# Substitutions in a minibinder against a prolyl oligopeptidase-family domain

The surface targeted here is mostly greasy, but it is edged with polar groups and has an exposed β-strand. A binder must cover the nonpolar side chains, pair with the strand's backbone, and avoid burying charge that has no partner. The target is a bacterial peptidase S9 prolyl oligopeptidase catalytic domain-containing protein; the binder is a 71-residue minibinder. Structures and outcomes alike are computed, the outcomes from a structure prediction model's own assessment of each interface; none is measured.

Target sequence: MRWFVRYDPRPVLAKVKCPVLAVGGSKDLQVAPDSNLAGIKLALHGNPDVTVIKLPGLNHLLQTADTGQVVEYSRIEETVAPIALQTLGDWIVNHTQYR

Starting design: MALILAYDPKNGRLVVAELGSGELRRIGSFESPDPGPVDLKVEILSRVMPGMSPEEIRRMIEGALERLRSQ

A model of the two together, with the target as the first chain:
Amino acid sequence: MRWFVRYDPRPVLAKVKCPVLAVGGSKDLQVAPDSNLAGIKLALHGNPDVTVIKLPGLNHLLQTADTGQVVEYSRIEETVAPIALQTLGDWIVNHTQYR
Amino acid sequence: MALILAYDPKNGRLVVAELGSGELRRIGSFESPDPGPVDLKVEILSRVMPGMSPEEIRRMIEGALERLRSQ
């Protein structure tokens, strides 16, 4: 059996009631961002705190990319693009402050 | 991929998952019994974003806190 089991994730996501952030890159050629993010948003329609963001110009690894093709990965020095870091950081601090 | 973060503030638990081509893959999760906001966030992210050092993650969180305070 594979480590990653293929199944429809929507019933699992529909049960999540805590705050959720979903982020994808517009140049993700490995997973189509529009359909993937739309499916996540639909599955989470009953959750009152869902943020779904497609970040412009980012590849599958959330790095700034020209094409998003896998051949680019070896020449990209970014760990994660600054706008992705800002998006993740802002969401985390907004949801983890309890003072 | 869609990087998915789900945060349960009651238990201080952050779950990180990636959703690909019909797969939901849990990358990691963390629950801290003593969840300081910055240290908890740094520890969780360093476990689930292996390309980033704890120092880079700390700077990201501290920058976000500064932006929040300026609002």
């Amino acid at each position: 059996m594979r480590w990653f089991v293929r199944y429809d994730p929507r019933p699992v996501l529909a049960k999540v009631k805590c705050p959720v952030l979903a982020v994808g890159g517009s140049k993700d050629l490995q997973v189509a961002p529009d359909s993937n993010l739309a499916g996540i948003k639909l599955a989470l329609h009953g959750n009152p705190d869902v943020t779904v963001i497609k970040l412009p110009g980012l590849n599958h690894l959330l790095q700034t990319a020209d094409t998003g093709q896998v051949v680019e990965y070896s020449r990209i020095e970014e760990t994660v693009a600054p706008i992705a870091l800002q998006t993740l950081g802002d969401w985390i601090v907004n949801h983890t402050q309890y003072r | 991929m869609a990087l998915i973060l789900a945060y349960d503030p009651k238990n201080g638990r952050l779950v990180v998952a990636e959703l690909g081509s019909g797969e939901l893959r849990r990358i990691g999760s963390f629950e801290s019994p003593d969840p300081g906001p910055v240290d908890l966030k740094v520890e969780i992210l360093s476990r689930v974003m292996p390309g980033m050092s704890p120092e880079e993650i700390r700077r990201m969180i501290e920058g976000a806190l500064e932006r929040l305070r300026s609002q």

In the starting model, binder strand 1 pairs with the target strand containing Leu21 and Val23. Binder Leu3, Leu5 and Tyr7 make backbone hydrogen bonds there and at target Pro19, while their side chains meet Leu62, Leu88, Trp91, His95 and Thr96. Two binder helices cover target residues between Thr79 and Thr96.

## Gly12→Arg

Binder Gly12, in strand 2, has no steady contact with the target. The mutant scores above the starting design and becomes the best design so far. Arg12 now lies against target Tyr98, although binder Lys41 loses its contact with Thr96. The likely gain is reach: a long side chain can cover an aromatic ring that glycine cannot.

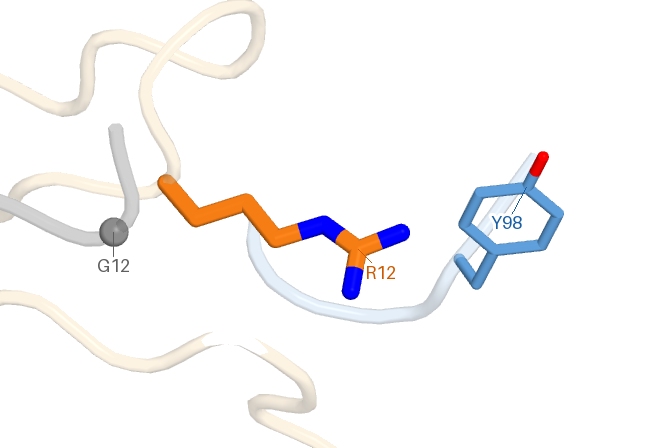
Binder Gly12→Arg beside target Tyr98, with the old side chain gray, the new one orange and the target blue. Each close-up shows one of several predicted models, with close polar atoms joined by dashes; the text counts only contacts that most of the models share.

## Ala6→Phe + Lys41→Leu

Binder Ala6, in strand 1, lightly touches target Cys18, Pro19, Val20 and Trp91. Lys41, in helix 1, grazes Thr96. This double mutant scores above the best design so far, and both substitutions are carried forward. Phe6 reaches Leu13, Val16 and Val20, and Leu41 meets Leu88. The pose also shifts, bringing binder Pro37 onto Gly89, Ile92 and Val93 while Leu3 loses Leu62 and Leu88. Added nonpolar surface probably helps, but the two substitutions cannot be separated.

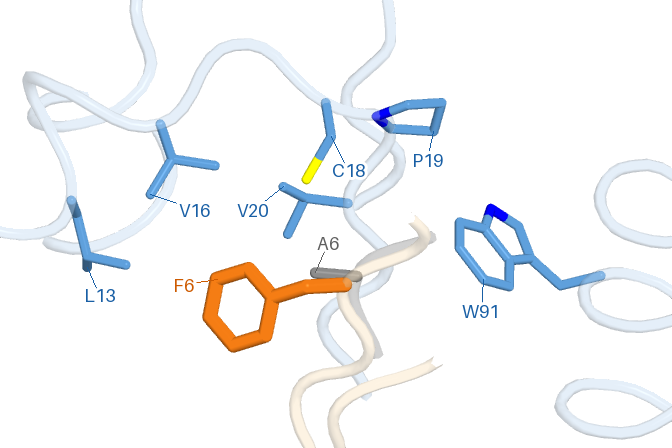
Binder Ala6→Phe near target Leu13, Val16, Cys18, Pro19, Val20 and Trp91.

## Met1→Ser + Leu5→Tyr + Arg12→Glu + Ala64→Ser

Binder Met1 makes backbone hydrogen bonds to target Asp28 and His60 and covers Leu61 and Leu62. Leu5 pairs with Leu21 and also meets Leu88, Trp91 and Ile92. Arg12 grazes Thr96 and Tyr98, and Ala64, in helix 2, sits against Pro82. The mutant scores far below the best design so far, which is kept. The model no longer settles on a reliable placement, so there are no new contacts to interpret. Loss of nonpolar surface at positions 1 and 5 may contribute, but the culprit is not isolated.

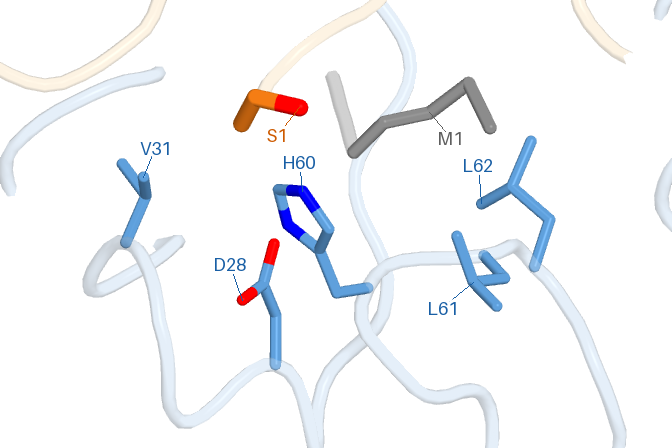
Binder Met1→Ser near target Asp28, Val31, His60, Leu61 and Leu62.

## Leu14→Phe + Pro33→Ala + Met49→Phe + Leu65→Tyr

Binder Leu14, in strand 2, lightly touches target Trp91, and Pro33, in a loop, meets Thr96. Met49, also in a loop, covers Thr79 and Val80; Leu65, in helix 2, covers Leu85 and Gln86. With all four changed, the mutant scores above the best design so far and replaces it. Phe14 now meets Thr96, Ala33 touches nothing steadily, Phe49 keeps both contacts, and Tyr65 keeps only Gln86. Binder Leu3 also regains Leu62 and Leu88, which may matter as much as any new side chain.

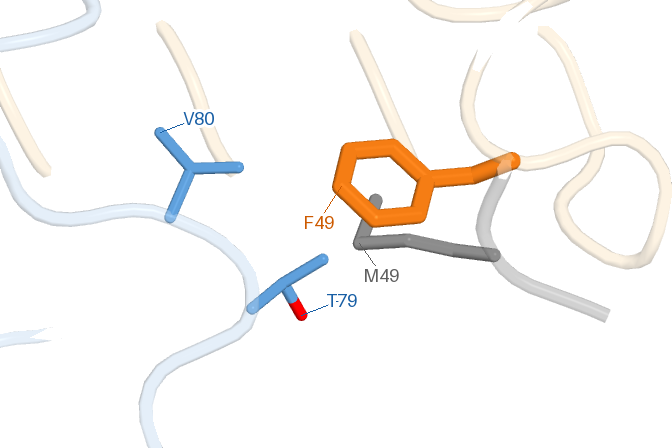
Binder Met49→Phe against target Thr79 and Val80.

## Leu3→Trp + Asp8→Glu

Binder Leu3 pairs with target Val23 through its backbone and covers Leu62 and Leu88. Asp8, near the end of strand 1, only grazes Cys18. The mutant scores far below the best design so far and is set aside. Trp3 keeps the Val23 pairing and Leu62 but loses Leu88, whereas Glu8 touches Cys18 much as before. The bulk of tryptophan may suit this spot poorly, though the pair was not split.

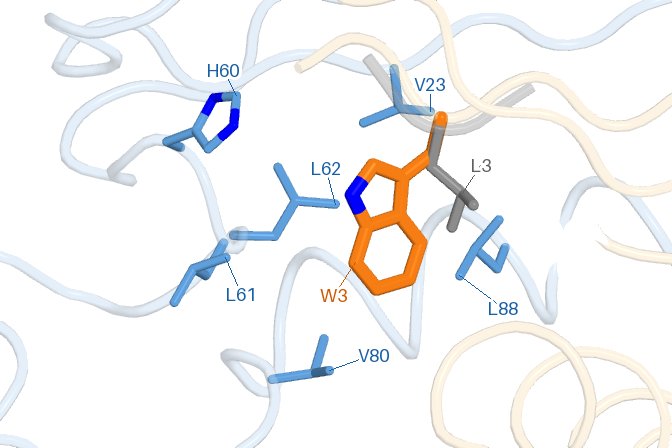
Binder Leu3→Trp near target Val23, His60, Leu61, Leu62, Val80 and Leu88.

## Leu24→Lys + Arg25→Lys

Binder Leu24, in strand 3, rests on target Leu13; its neighbor Arg25 has no steady contact. The score falls far below that of the best design so far, which remains in place. Lys24 leaves Leu13 for target Tyr7, Lys25 grazes Phe4, and binder Leu3 loses Leu62. A charged side chain is probably a poor replacement for leucine beside another leucine.

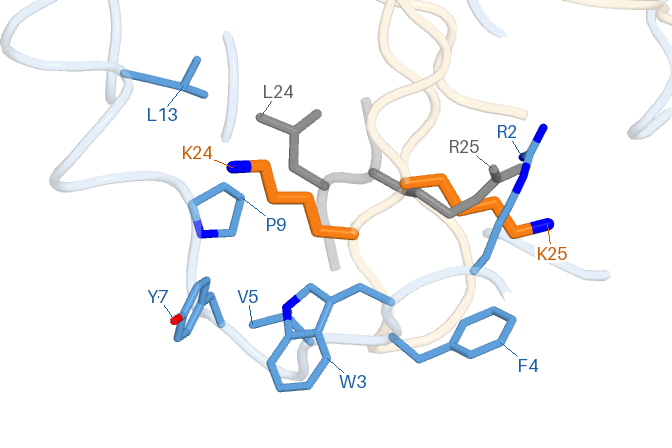
Binder Leu24→Lys and Arg25→Lys near target Arg2, Trp3, Phe4, Val5, Tyr7, Pro9 and Leu13.

## Ala2→Ile

Binder Ala2, in strand 1, makes light contact with target Val23, Gly24, Leu37 and Ile40. Changed alone, it gives a mutant that scores above the best design so far and is carried forward. Ile2 sits firmly against Val31, Asn36 and Leu37, and binder Met1 gains Leu62. The larger nonpolar side chain likely fills space that alanine leaves open.

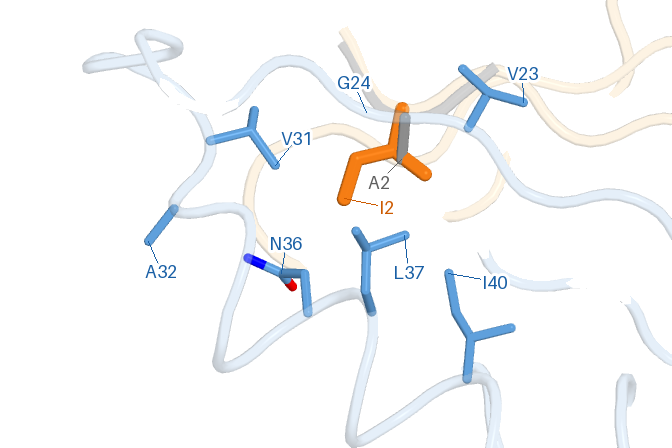
Binder Ala2→Ile near target Val23, Gly24, Val31, Ala32, Asn36, Leu37 and Ile40.

## Leu5→Phe + Asp8→Gln + Leu41→Ala + Tyr65→Arg

Binder Leu5 pairs with target Leu21 and meets Trp91, while Asp8 grazes Cys18. Leu41 covers Leu88 and Ile92, and Tyr65 lightly touches Leu85, Gln86 and Gly89. The combination scores below the best design so far and is not kept. Phe5 holds the backbone pairing and meets Leu88, Trp91 and Ile92, and Gln8 still grazes Cys18. Ala41 retains only Ile92, while Arg65 brushes Asp90 and Val93. The smaller side chain at 41 may cost nonpolar cover, but four changes are entangled.

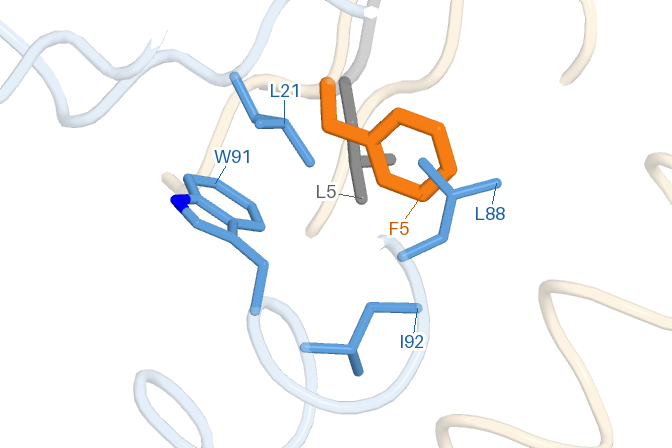
Binder Leu5→Phe near target Leu21, Leu88, Trp91 and Ile92.

## Leu3→Asp + Ile4→Glu + Tyr7→Asp + Leu40→Val

Three of these positions lie in binder strand 1. Leu3 pairs with target Val23 and covers Leu88; Ile4 lightly touches Val20, Leu21, Ala22 and Ile40; Tyr7 pairs with Pro19 and covers Trp91, His95 and Thr96. Leu40, in helix 1, meets Ile92 and Thr96. The mutant scores far below the best design so far, which stands. Its placement is too uncertain to assign contacts. Three new acidic groups facing a largely nonpolar surface are a plausible cause.

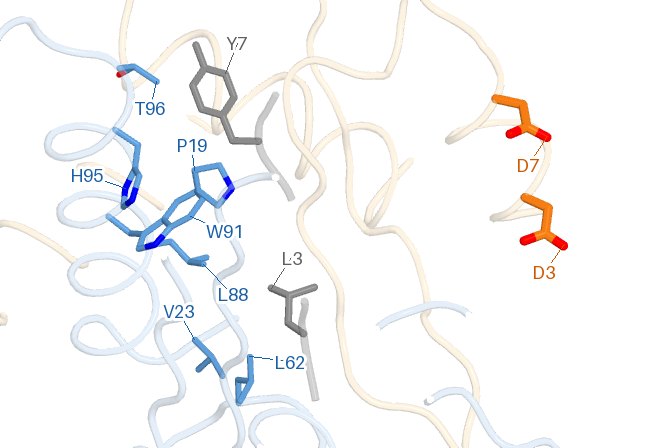
Binder Leu3→Asp and Tyr7→Asp, laid onto the earlier design's pose, near target Pro19, Val23, Leu62, Leu88, Trp91, His95 and Thr96.

## Pro37→Leu

Binder Pro37, in helix 1, rests against target Val93. This single substitution scores below the best design so far and is dropped. Leu37 actually gains contacts, meeting Gly89, Ile92, Val93 and Arg99 and forming a backbone hydrogen bond with Arg99. Elsewhere, however, binder Leu40 loses Thr96, Ile44 loses Ile92 and Met60 loses Leu85. Those losses may outweigh the gains, but the contacts do not settle the matter.

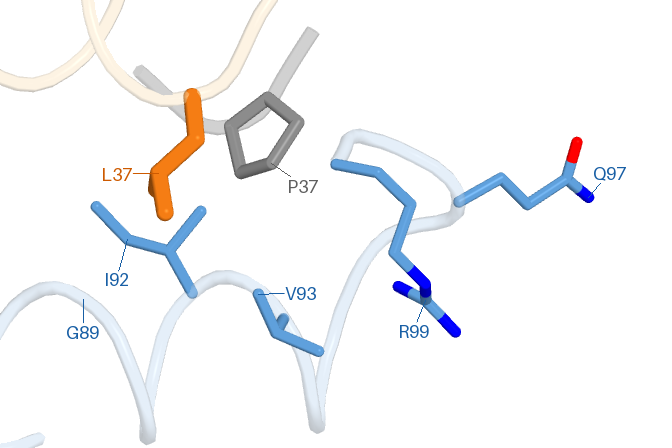
Binder Pro37→Leu near target Gly89, Ile92, Val93, Gln97 and Arg99.

## Glu23→Arg + Asp34→Gly + Pro35→Met + Arg67→Ile

Binder Glu23, in strand 3, grazes target Tyr7. Asp34 and Pro35, in a loop, have no steady contacts, and Arg67, in helix 2, lightly touches Glu78 and Pro82. Together, the four substitutions score above the best design so far and are carried forward. Arg23 grazes Arg6 and Tyr7, Gly34 and Met35 remain without contacts, and Ile67 settles against Pro82. That nonpolar match is the clearest local gain, although credit cannot be assigned to it alone.

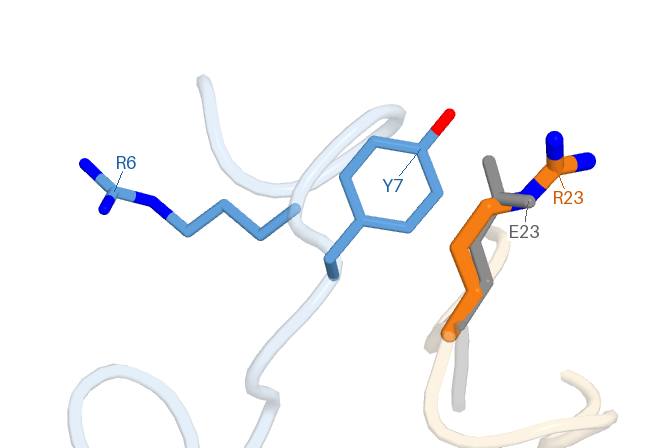
Binder Glu23→Arg near target Arg6 and Tyr7.

## Ile2→Val + Leu3→Gln + Arg26→Tyr + Pro37→Gly

Binder Ile2 covers target Val31, Asn36 and Leu37; Leu3 pairs with Val23 and covers Leu88. Arg26, in strand 3, touches nothing steadily, and Pro37 meets Val93 and Gln97. The mutant scores far below the best design so far, which is retained. Val2 keeps only Leu37, Gln3 keeps its backbone pairing but loses Leu88, and Gly37 makes only light contacts. Tyr26 gains target Met1 and Trp3. Less nonpolar cover is the likely problem, without a single proven source.

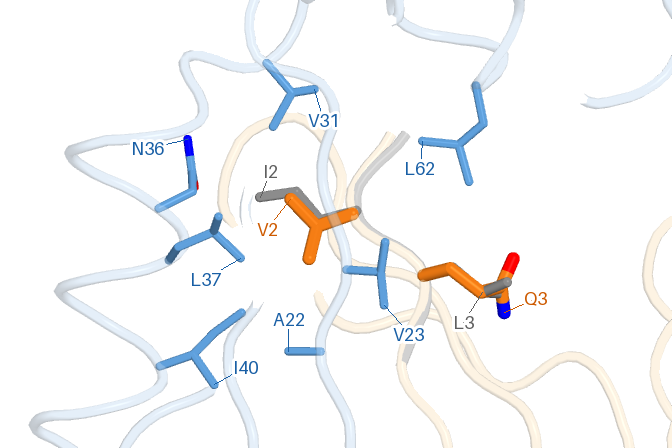
Binder Ile2→Val and Leu3→Gln near target Ala22, Val23, Val31, Asn36, Leu37, Ile40 and Leu62.

## Phe14→Tyr + Leu19→Phe + Leu24→Phe + Leu41→Tyr

Binder Phe14 meets target Thr96, and Leu19, also in strand 2, covers Pro9, Asn36 and Ile40. Leu24 covers Pro9 and Leu13; Leu41 covers Leu88 and Ile92. This mutant scores below the best design so far and goes no further. Tyr14 hydrogen-bonds to Thr96 and meets Trp91, while Tyr41 hydrogen-bonds to the backbone of Leu85 and gains neighbors. Phe19 loses Pro9, and Phe24 trades both its contacts for Tyr7. New polar contacts evidently do not guarantee a better prediction; the larger rings at 19 and 24 may fit less well.

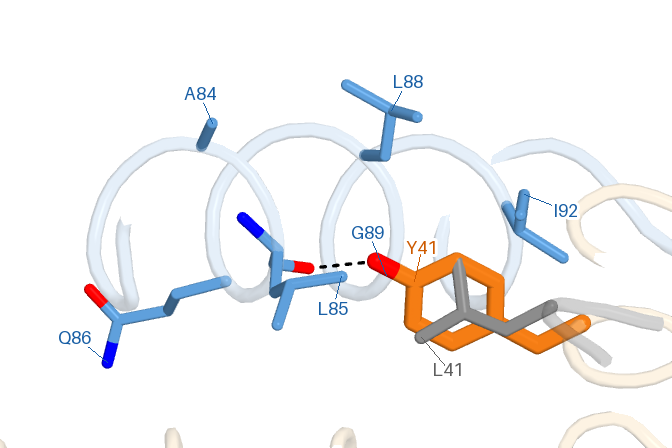
Binder Leu41→Tyr near target Ala84, Leu85, Gln86, Leu88, Gly89 and Ile92.

## Leu5→Tyr + Tyr7→Val + Gly20→Trp + Tyr65→Ser

Binder Leu5 pairs with target Leu21 and covers Leu88 and Trp91; Tyr7 pairs with Pro19 and covers Trp91, His95 and Thr96. Gly20, in strand 2, grazes Val31, and Tyr65 grazes Leu85, Gln86 and Gly89. The score drops far below that of the best design so far, which holds its place. Tyr5 and Val7 lose their backbone pairings, keeping only light contact with Pro19 and Cys18 respectively. Trp20 merely brushes Val31 and His60, and Ser65 has no steady contact. The broken strand pairing probably matters most, whichever substitution causes it.

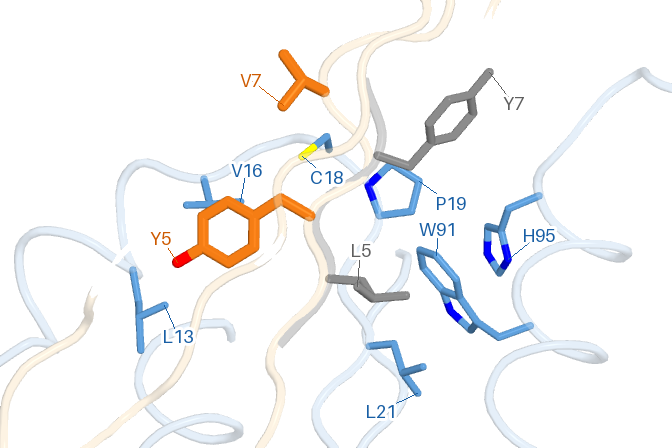
Binder Leu5→Tyr and Tyr7→Val near target Leu13, Val16, Cys18, Pro19, Leu21, Trp91 and His95.

## Leu5→Ile + Phe6→Asp + Tyr7→Arg + Ala64→Met

Binder Leu5 and Tyr7 hold the same pairings and nonpolar contacts as before. Phe6 covers target Leu13, Val16 and Val20, and Ala64 sits against Pro82. The mutant scores far below the best design so far and is rejected. Both backbone pairings survive, but Ile5 loses Leu88 and Asp6 trades Leu13 for Cys18. Arg7 loses Thr96 while hydrogen-bonding to the backbone of His95; Met64 adds Leu85. Charge introduced at positions 6 and 7 is a likely liability in this nonpolar setting.

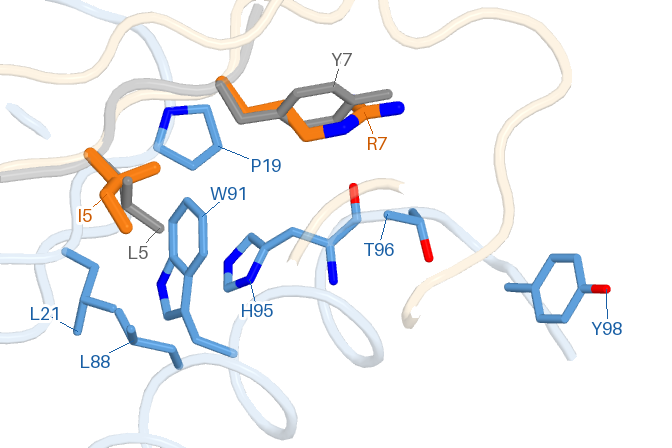
Binder Leu5→Ile and Tyr7→Arg near target Pro19, Leu21, Leu88, Trp91, His95, Thr96 and Tyr98.

## Phe49→Met

Binder Phe49, in a loop, lies over target Thr79 and Val80. The mutant scores level with the best design so far, so the existing design is kept. Met49 maintains both contacts, while binder Met52 gains Thr79 and Met60 gains Leu85. Either large nonpolar side chain seems able to cover this patch.

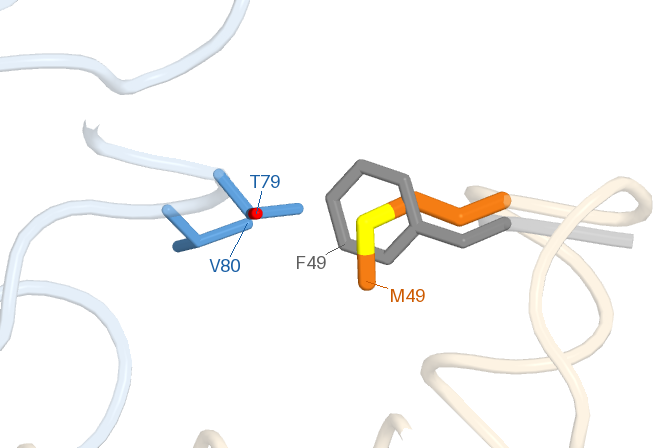
Binder Phe49→Met against target Thr79 and Val80.

## Ile2→Ala + Phe6→Ala + Phe14→Leu + Ile67→Arg

Each substitution restores the starting design's residue. Binder Ile2 covers target Val31, Asn36 and Leu37; Phe6 covers Leu13, Val16 and Val20; Phe14 meets Thr96; and Ile67 meets Pro82. The mutant scores far below the best design so far, which stays unchanged. Ala2, Ala6 and Leu14 make only light contacts, and Arg67 makes no steady one. Lost nonpolar cover is the natural inference, shared among the four positions.

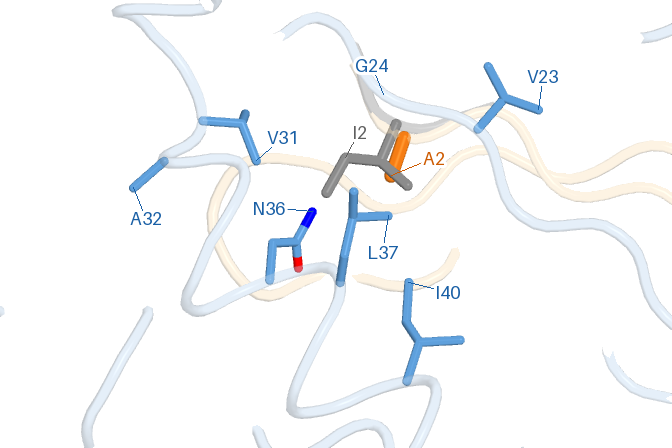
Binder Ile2→Ala near target Val23, Gly24, Val31, Ala32, Asn36, Leu37 and Ile40.

## Phe6→Glu + Gly22→Ser + Ile44→Val + Ala64→Gln

Binder Phe6 covers target Leu13, Val16 and Val20, while Gly22, in a loop, grazes Tyr7 and Pro9. Ile44, in helix 1, meets Ile92, and Ala64 meets Pro82. The mutant scores below the best design so far and is not adopted. Glu6 keeps only Val16, Ser22 only grazes Tyr7, Val44 only grazes Ile92, and Gln64 swaps Pro82 for Leu85. An acidic group replacing an aromatic one at position 6 is a plausible handicap, though not an isolated one.

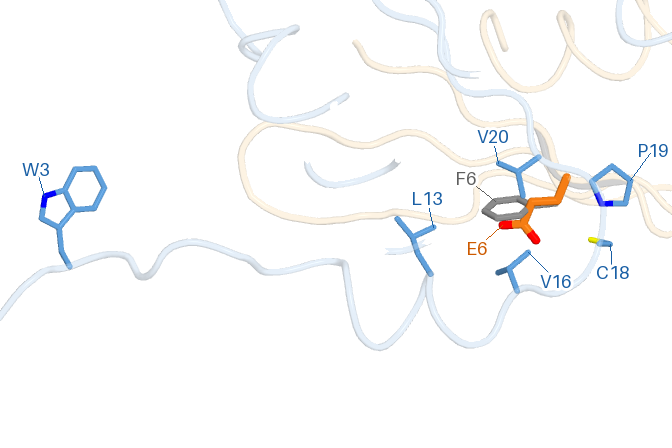
Binder Phe6→Glu near target Trp3, Leu13, Val16, Cys18, Pro19 and Val20.

## Pro9→Leu

Binder Pro9, in the loop after strand 1, rests on target Pro19. The mutant scores level with the best design so far, which is left as it is. Leu9 keeps the same contact, consistent with a spot that accepts either nonpolar side chain.

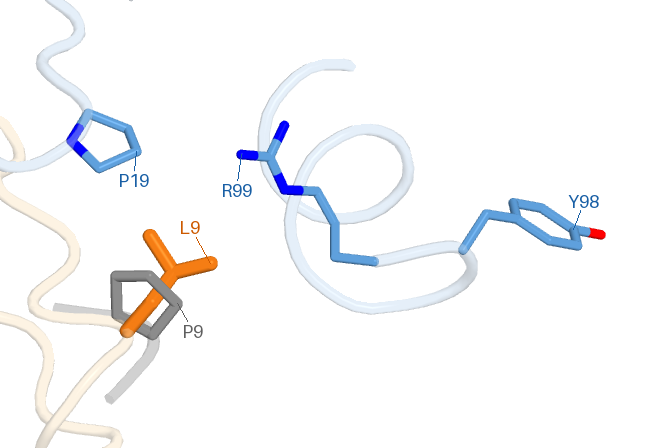
Binder Pro9→Leu near target Pro19, Tyr98 and Arg99.

## The final design

The best design overall is the mutant that introduced Arg23, Gly34, Met35 and Ile67, together with the substitutions carried into it. It scores far above the starting design, and its interface is predicted with confidence.

Final design: MILILFYDPKNRRFVVAELGSGRLRRIGSFESAGMGPVDLLVEILSRVFPGMSPEEIRRMIEGAYEILRSQ

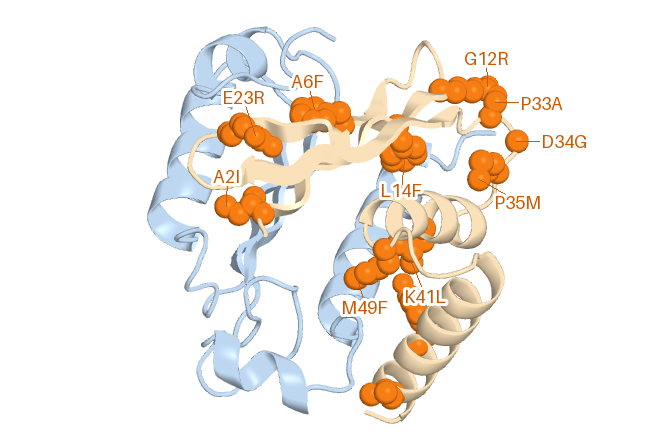
The final complex, with the target pale blue, the binder pale orange and the side chains changed from the start shown as orange spheres.

## What this target wants from a binder

The predictions favor a nonpolar strand 1 that stays paired with the target's exposed strand. Binder Leu3, Leu5 and Tyr7 carry this pairing and cover target Leu88, Trp91, His95 and Thr96. Every mutant altering any of them scores lower, whether the new side chain is polar, charged or simply a different nonpolar shape, though always alongside other substitutions.

Position 2 favors isoleucine over alanine, as a single substitution shows. Position 6 appears to want a large aromatic side chain over target Leu13, Val16 and Val20; aspartate, glutamate and alanine all appear in lower-scoring combinations. Leucine at 24 and 41 looks similarly suitable, with the same reservation.

In helix 1, proline at 37 is favored over leucine in a direct comparison, even though leucine makes more contacts. Positions 9 and 49 are more tolerant: proline or leucine serves at 9, and phenylalanine or methionine at 49. Near target Pro82, alanine at 64 and isoleucine at 67 accompany the best prediction, but neither is tested alone.

What to avoid, then, is charge facing the nonpolar center, and any change that disturbs strand pairing. Charge can still serve at the edge, where Arg12 beside target Tyr98 improves the prediction on its own. Extra contacts or hydrogen bonds are not enough if they come at the expense of the surrounding fit.